# Substitutions in a minibinder against a Litoribacter beta-barrel protein

The target is an outer membrane beta-barrel protein from Litoribacter.

Target sequence: MKKNLWILFFLTCLNLDGLAQGYSNKTPRHSLFFAAGPGFMYADNGGRLSMLDFKTRPTFDAGYIYHLTPKLGIRATLGTQWLQSNTQVPDRTIEKWGERNQAFAFSGNAYYFDIMPEITIGDPYKKSPNRFYGGVGLGILQVYRTQQTLIAENIITKDAFTQTAYFPIRFGYLRQLNLNWSAGAEGSFFFTLSDDLDGNVGYNTFGNDYLFQFKLAIRRTLYQ

Starting binder sequence: SEEAKNLEETVLAIMLATLYLPAKYQIKKLEEKNKKKGPSKERDDMIKFLRKLKKDLKKAIVKLIKKYLKKNGGKHDLKTRIMREIFKMVMQ

Predicted complex (target, then binder):
């Protein structure tokens, strides 16, 4: 209760600054968004890009955008992605990974938060209801997983946790539905600084683990 | 508004630099992995893609910053300092 009063007080102070802007031509000030769709992870036991043999799982995002100009906003995203290993790894490789105490399978969730500048691409005069946008940011990602390792012909199951920084890269399309609502699609790529999101360190082809997402998005924009 | 355009260009340069640095880092990491584990077609294709991406990003960053500094090169504000630092970083 009392902590919510501080949040409300802070939001109230932000709104006081917005009152002066009511006497000029305005840009949108705030947006909220939600997005959902399939995602997958590139990792040693997650699949191969050239084969497109990844296990897809749901992902959900929610967030907030503070609009600095008609083209530029600063976006905060909080989200989650379900993760699962691809089960098509050869038995010999599983044995080699087990000899070095590396997981061959896992399932779990990624939870992430990032800050990303977002730039609208296209007509600055709003002659079209369609717009494209993109951005590159920085965030923190946490993976909670259950992983399996083959050790001495036994499968050992354990829970694990990895935290890492990441660079989100997003590109999207939005169609304006009315003054306050737009909807569209967004592709996301997370370049993470870890190779241990899947419990298998140092053996993936590219040396880092990546997350990929394709989502449908809905956005509510508030003008002030 | 000229100030809004200057801010947009500065943020765009920061975004391009934020993509340029991970690309440069990833190329180095993949080349080291080629030395440790031998080359892979997938790894080599990714290196080729990343080298092209890095080159195109550098070109875009330099073009953007030169345009910005032609307009604002005499200024001593934070935006102009950021643009000069990004230019130095990319030209290393």
């Amino acid at each position: 209760m009392k902590k919510n009063l501080w949040i409300l007080f802070f939001l109230t102070c932000l709104n006081l600054d917005g009152l002066a802007q009511g006497y000029s031509n305005k840009t949108p000030r705030h947006s909220l968004f939600f997005a959902a769709g399939p995602g997958f992870m590139y990792a040693d036991n997650g699949g191969r890009l050239s084969m497109l043999d990844f296990k897809t799982r749901p992902t959900f995002d929610a967030g907030y955008i503070y609009h600095l100009t008609p083209k530029l906003g600063i976006r905060a995203t909080l989200g989650t992605q379900w993760l699962q290993s691809n089960t098509q790894v050869p038995d010999r490789t599983i044995e080699k990974w087990g000899e070095r105490n590396q997981a061959f399978a896992f399932s779990g969730n990624a939870y992430y938060f990032d800050i990303m500048p977002e730039i609208t691409i296209g007509d600055p005069y709003k002659k079209s209801p369609n717009r494209f946008y993109g951005g590159v940011g920085l965030g923190i990602l946490q993976v909670y997983r259950t992983q399996q390792t083959l050790i001495a012909e036994n499968i050992i199951t354990k829970d694990a946790f990895t935290q890492t920084a990441y660079f989100p890269i997003r590109f999207g399309y939005l169609r304006q539905l009315n003054l306050n609502w737009s909807a569209g699609a967004e592709g996301s790529f997370f370049f993470t600084l870890s190779d241990d999101l899947d419990g298998n360190v140092g053996y993936n082809t590219f040396g880092n683990d990546y997350l990929f997402q394709f989502k449908l998005a809905i956005r509510r924009t508030l003008y002030q | 508004s000229e100030e809004a355009k200057n801010l947009e260009e500065t943020v765009l340069a920061i975004m391009l630099a934020t993509l340029y640095l991970p690309a440069k880092y990833q190329i180095k990491k993949l080349e080291e992995k080629n030395k440790k584990k031998g080359p892979s077609k997938e790894r080599d294709d990714m290196i080729k893609f990343l080298r092209k991406l890095k080159k195109d990003l550098k070109k875009a960053i330099v073009k953007l910053i030169k345009k910005y500094l032609k307009k604002n090169g005499g200024k001593h504000d934070l935006k102009t300092r950021i643009m000069r630092e990004i230019f130095k970083m990319v030209m290393q």

All structures and binding outcomes here are computed predictions, and none has been tested by experiment.

## 1. E8Y and L12Y

The net result of E8Y with L12Y is poorer predicted binding than the starting design. In the first binder helix, E8 hydrogen-bonds to target T69, and L12 rests against target I119, both strand residues. With the tyrosines in place, the binder has no reliably modelled position on the target. The rings may be too bulky for this patch, but neither can be blamed individually. The starting design remains the running best.

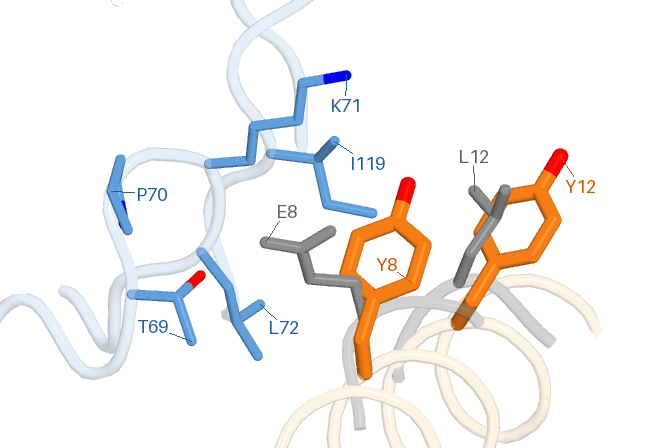
E8Y and L12Y beside target T69, K71, L72 and I119, with old side chains in gray, new ones in orange and target residues in blue. Dashes in these pictures mark polar contacts in a single prediction; some don't hold up in repeat predictions, and the text doesn't count them.

## 2. A4D and D56K

The A4D and D56K changes are predicted to help binding. Near the start of the first binder helix, A4 only grazes target T69, whereas the longer D4 sits against it. Position 56, in the second helix, makes no lasting contact as either aspartate or lysine. Closer contact with the polar threonine is a plausible source of the gain, although the charge reversal at 56 could act indirectly. Both substitutions are carried forward.

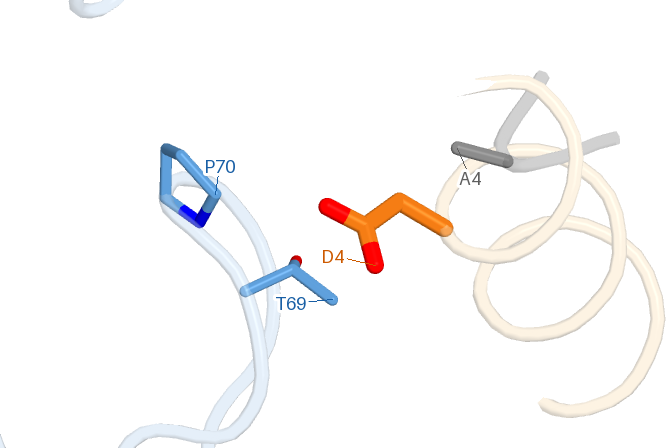
A4D beside target T69 and P70.

## 3. K29Y and L30F

The effect of K29Y with L30F is a large drop in predicted affinity. In the running best, binder K29 hydrogen-bonds to target N208 and the backbone of G207, while binder L30 lies against F206 in the same target loop. Neither aromatic replacement holds any contact. The binder also moves, and its K33 and K37 lose their hydrogen bonds to the target backbone at G202 and N204. A flexible lysine probably reaches the loop's oxygen atoms in a way that a rigid ring cannot. The pair is discarded.

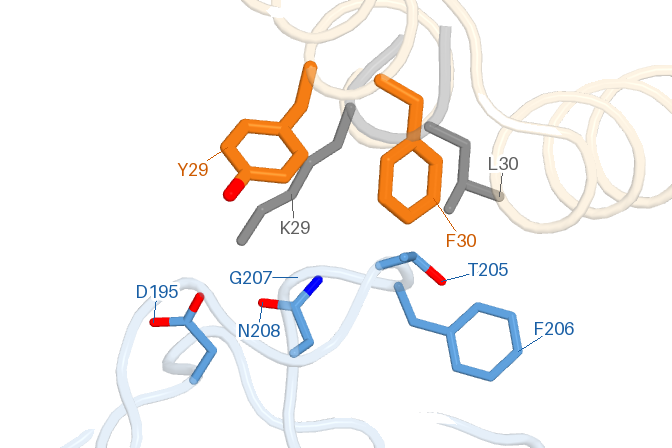
K29Y and L30F near target T205, F206, G207 and N208.

## 4. I47L

Carrying I47L, the binder is predicted to interact with the target more strongly than the running best does. Position 47 lies in the second binder helix and engages the target neither before nor after, so the contacts do not explain the gain. Leucine generally suits a helix better than beta-branched isoleucine, which may steady the binder's own fold. I47L joins the running best.

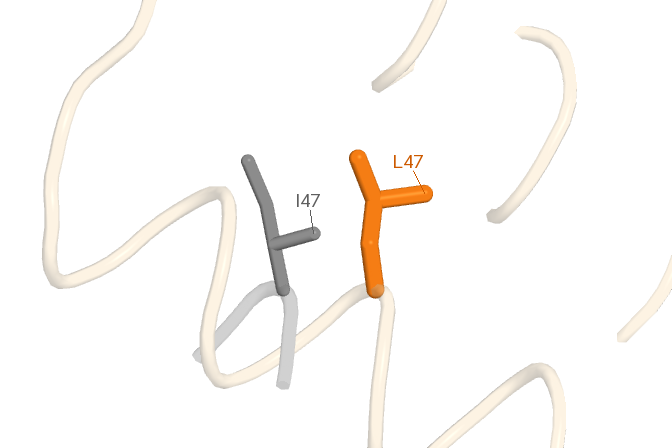
I47L, with no target residue close enough to be drawn.

## 5. T18S and E42A

The outcome for T18S with E42A is much poorer predicted binding. Binder T18, midway along the first helix, fits against target L8, V136 and F167. Serine lacks its methyl group and only brushes V136 and F167. In the second binder helix, E42 forms a salt bridge with target R48 and a hydrogen bond to S50, which A42 exchanges for nonpolar contact with F206. The binder settles in a different position. Either the thinner hydrophobic contact or the lost polar bonds could be responsible, and neither substitution is kept.

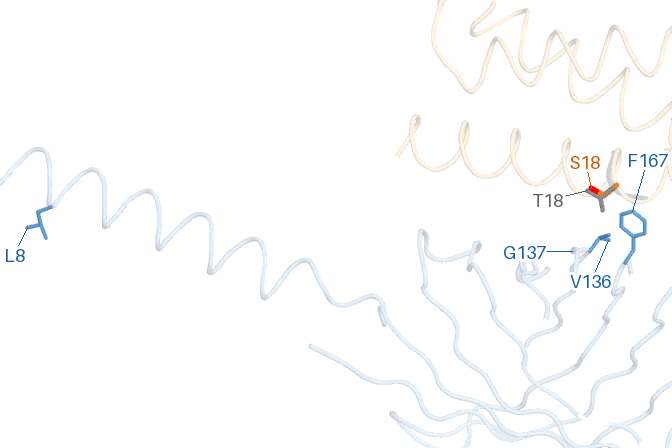
T18S beside target L8, V136 and F167.

## 6. E42Q and I86W

The E42Q and I86W changes hurt predicted binding severely. Uncharged Q42 gives up the bonds from binder E42 to target R48 and S50, and only skims S50, T205 and F206. In the third binder helix, I86 has no stable contact, whereas W86 reaches target W6 and F9.

Binder L7 also picks up target G18 and L68, and binder I14 picks up F10, but binder K29 loses its hydrogen bond to N208. The added contact, mostly near the target's N-terminus, apparently does not make up for the polar bonds lost. The running best is unchanged.

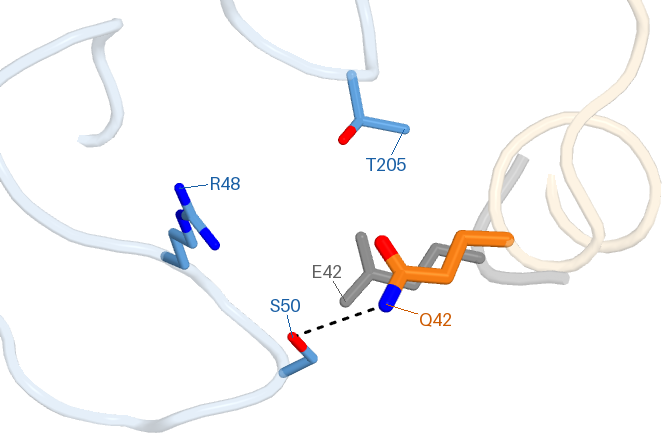
E42Q near target R48, S50 and T205.

## 7. E8H and L30G

Together, E8H and L30G lower the predicted affinity. Binder H8 keeps the glutamate's hydrogen bond to target T69 and its contact with K71, and also reaches L72. G30, with no side chain, leaves target F206. Elsewhere, binder L12 parts from target I119, and binder K29 from G207. Glycine removes hydrophobic surface and tends to loosen a helix, making it the likelier cause, though the variant does not isolate it. Both substitutions are dropped.

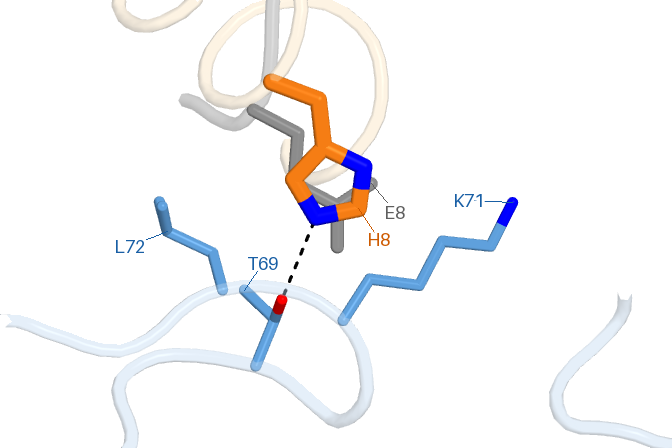
E8H beside target T69, K71 and L72.

## 8. P22G and Y25W

With P22G and Y25W, the binder's modelled interaction is weaker than that of the running best. The ring of binder P22, in the first helix, lies against the target strand residues F167 and F191, and glycine touches neither. Binder Y25 contacts target M1 and F191, while W25 retains only F191. The larger ring at 25 does not seem to replace the nonpolar surface removed at 22. The pair is not kept.

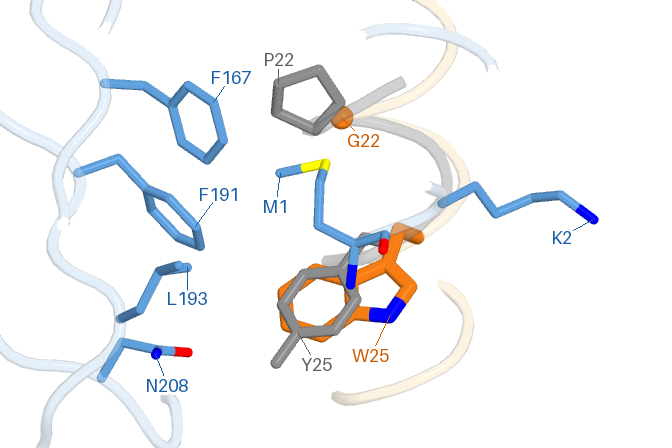
P22G and Y25W near target M1, F167 and F191.

## 9. E3D and P22L

The net result of E3D with P22L is greatly improved predicted binding. Binder position 3 stays clear of the target with either acidic residue. L22 meets the same target residues as the proline, F167 and F191, while binder M15 gains contact with V136 and binder R43 with T205.

Leucine offers the aromatic rings a larger hydrophobic surface and restores the backbone hydrogen bond that proline cannot donate within a helix. This reading also fits the loss with glycine, which offers no such surface, although a contribution from E3D cannot be excluded. Both substitutions enter the running best.

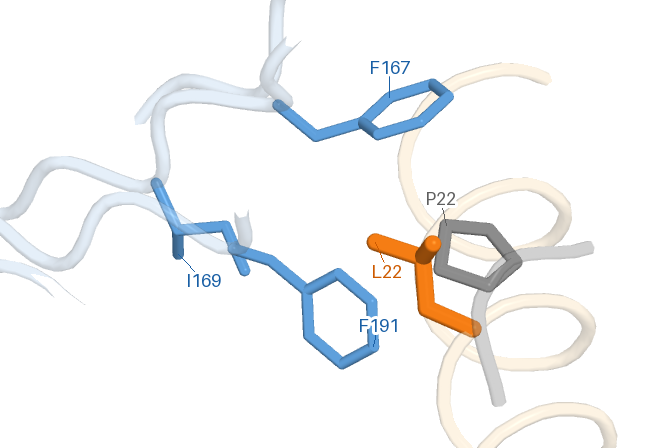
P22L beside target F167, I169 and F191.

## 10. E8L and M15L

The E8L and M15L changes are predicted to hurt binding badly. In the running best, binder E8 hydrogen-bonds to target T69 and the backbone of K71. Leucine at this position touches K71 and I119 but cannot form those bonds. Binder M15 spreads across target P117, I119, G135 and V136, whereas L15 misses G135, and binder V11 loses P117. Unbranched methionine may reach the shallow spot over the glycine more easily than leucine does. Neither substitution is retained.

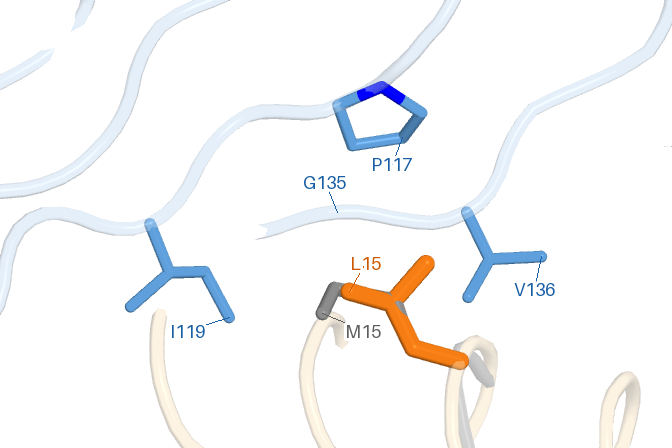
M15L near target P117, I119, G135 and V136, with the old binder laid onto the new pose.

## 11. L19I and M46Q

The effect of L19I with M46Q is lower predicted affinity. Binder L19 spans target V136 and I169, while isoleucine, which branches closer to the backbone, reaches only V136. In the second binder helix, Q46 still lies against target F206, but its polar amide is probably a poorer partner for the ring than methionine. The running best keeps L19 and M46.

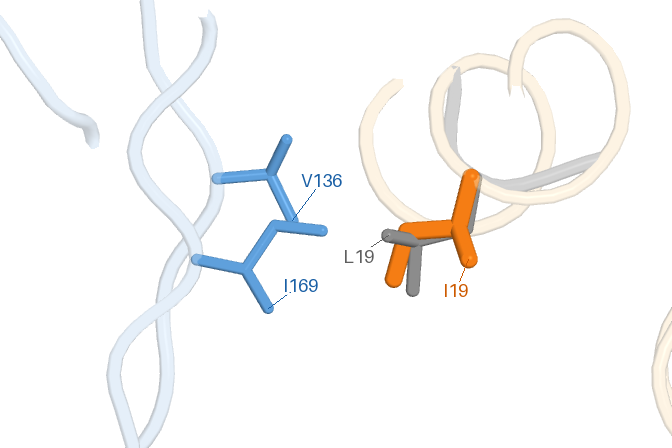
L19I beside target V136 and I169.

## 12. Q26N and E42K

Carrying Q26N and E42K, the binder is expected to hold the target more weakly than the running best. Binder Q26 touches target F191 and hydrogen-bonds to Y210 and the backbone of F206. Asparagine, one methylene shorter, keeps only the F191 contact, presumably because its amide falls short. Binder E42, which in this running best lies against target T205 and F206, becomes a lysine with only marginal contact to L49 and F206. The pair is discarded.

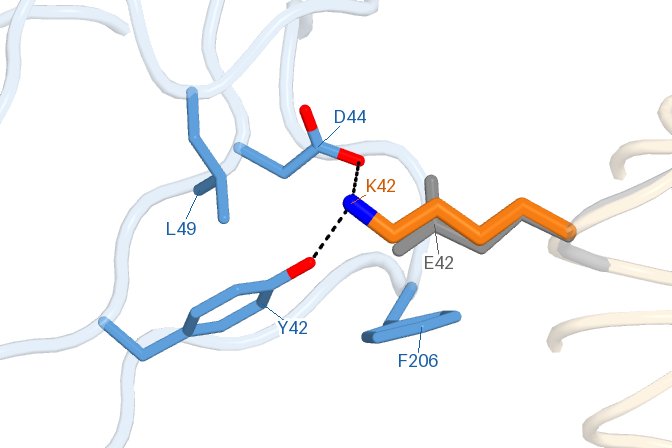
E42K near target L49 and F206, with the old binder laid onto the new pose.

## 13. K37D

The outcome for K37D is essentially unchanged predicted binding. At the end of the first binder helix, K37 donates a hydrogen bond to the backbone of target G202. Aspartate makes no persistent contact, and binder R43 also stops resting against target T205. These peripheral contacts appear to contribute little, perhaps because they are exposed. With no gain, K37 stays.

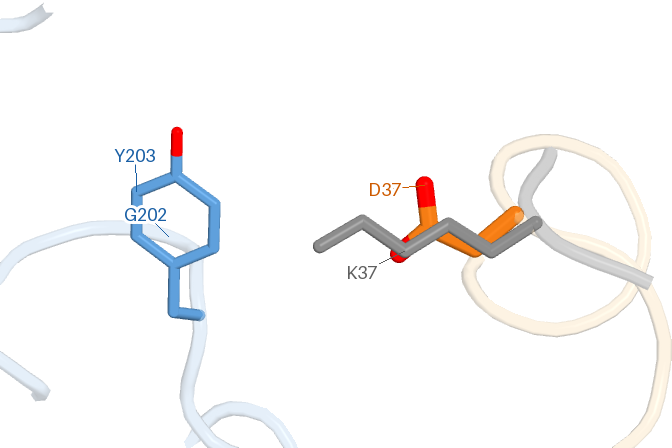
K37D near target G202 and Y203.

## 14. L7N and K29N

The L7N and K29N changes hurt predicted binding. Binder L7 sits against target L72, which the polar N7 hardly reaches. N29 loses the lysine's hydrogen bonds to target G207 and N208, and merely grazes N208. Binder K33 gains contact with target T205 as binder R43 loses it. As with tyrosine, the result is consistent with a need for lysine's reach at 29, though L7N may share the cost. Neither is carried forward.

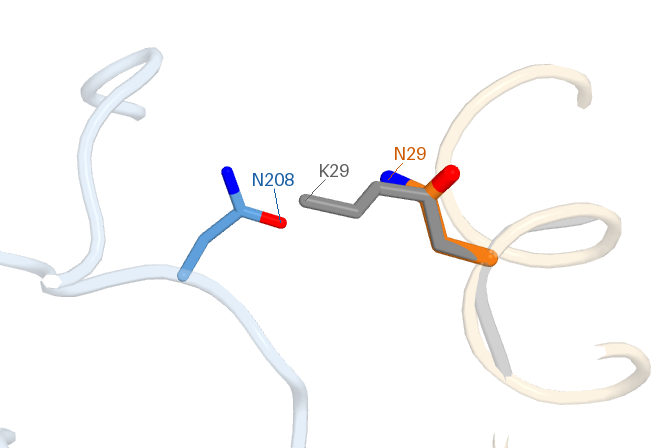
K29N near target N208, with the old binder laid onto the new pose.

## 15. V11A

V11A leaves the predicted affinity about where it was. Binder V11 contacts target L72 and P117, and the smaller alanine keeps only L72. Binder L7 gains contact with target L68, which may offset the loss. The position seems to tolerate a smaller nonpolar side chain, but the running best retains valine.

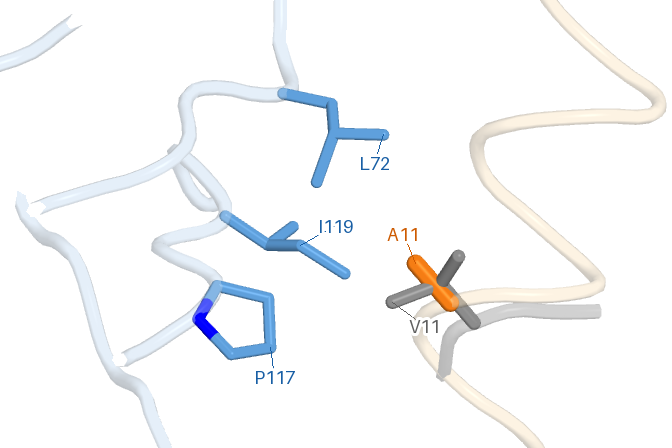
V11A beside target L72, P117 and I119.

## The final design and what the target favors

The best design overall is variant 9, which carries E3D, A4D, P22L, I47L and D56K. Its interface is modelled with confidence, and its predicted binding is far better than that of the starting design.

Final binder sequence: SEDDKNLEETVLAIMLATLYLLAKYQIKKLEEKNKKKGPSKERDDMLKFLRKLKKKLKKAIVKLIKKYLKKNGGKHDLKTRIMREIFKMVMQ

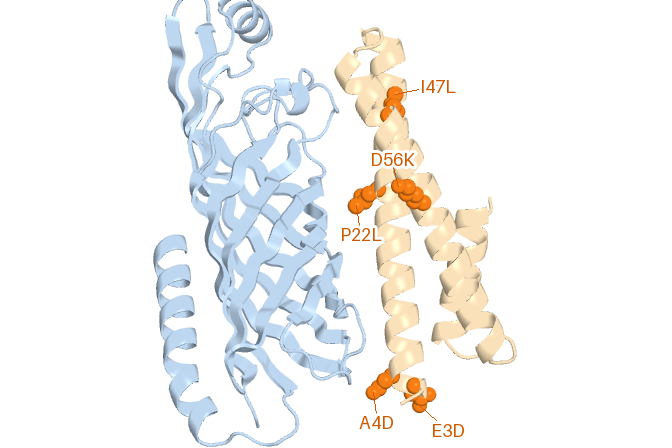
The final complex, with the target in pale blue, the binder in pale orange and side chains that differ from the start as orange spheres.

Most substitutions are tested in pairs, so preferences at single positions are largely inferred. The predictions favor a mostly hydrophobic face on the first binder helix, laid across the target's strands. Binder L7, L12, M15, T18 and L19 cover target L72, I119, G135, V136 and I169, and leucine at 22 meets F167 and F191. Shape appears to matter, since variants with even the conservative M15L, T18S or L19I fare worse.

On either side of this face, the predictions favor polar residues with enough reach. Binder D4 and E8 sit at target T69, while Q26 and K29 hydrogen-bond to the F206–N208 loop segment. Binder L30 and M46 give F206 nonpolar partners, glutamate outperforms every variant altered at 42, and leucine is preferred at 47, away from the target. Positions 11 and 37 are more forgiving.

The predictions argue against glycine at 22 or 30, paired aromatic rings at 8 and 12 or at 29 and 30, shorter side chains at 26 or 29, and trading established polar bonds for contact near the target's N-terminus.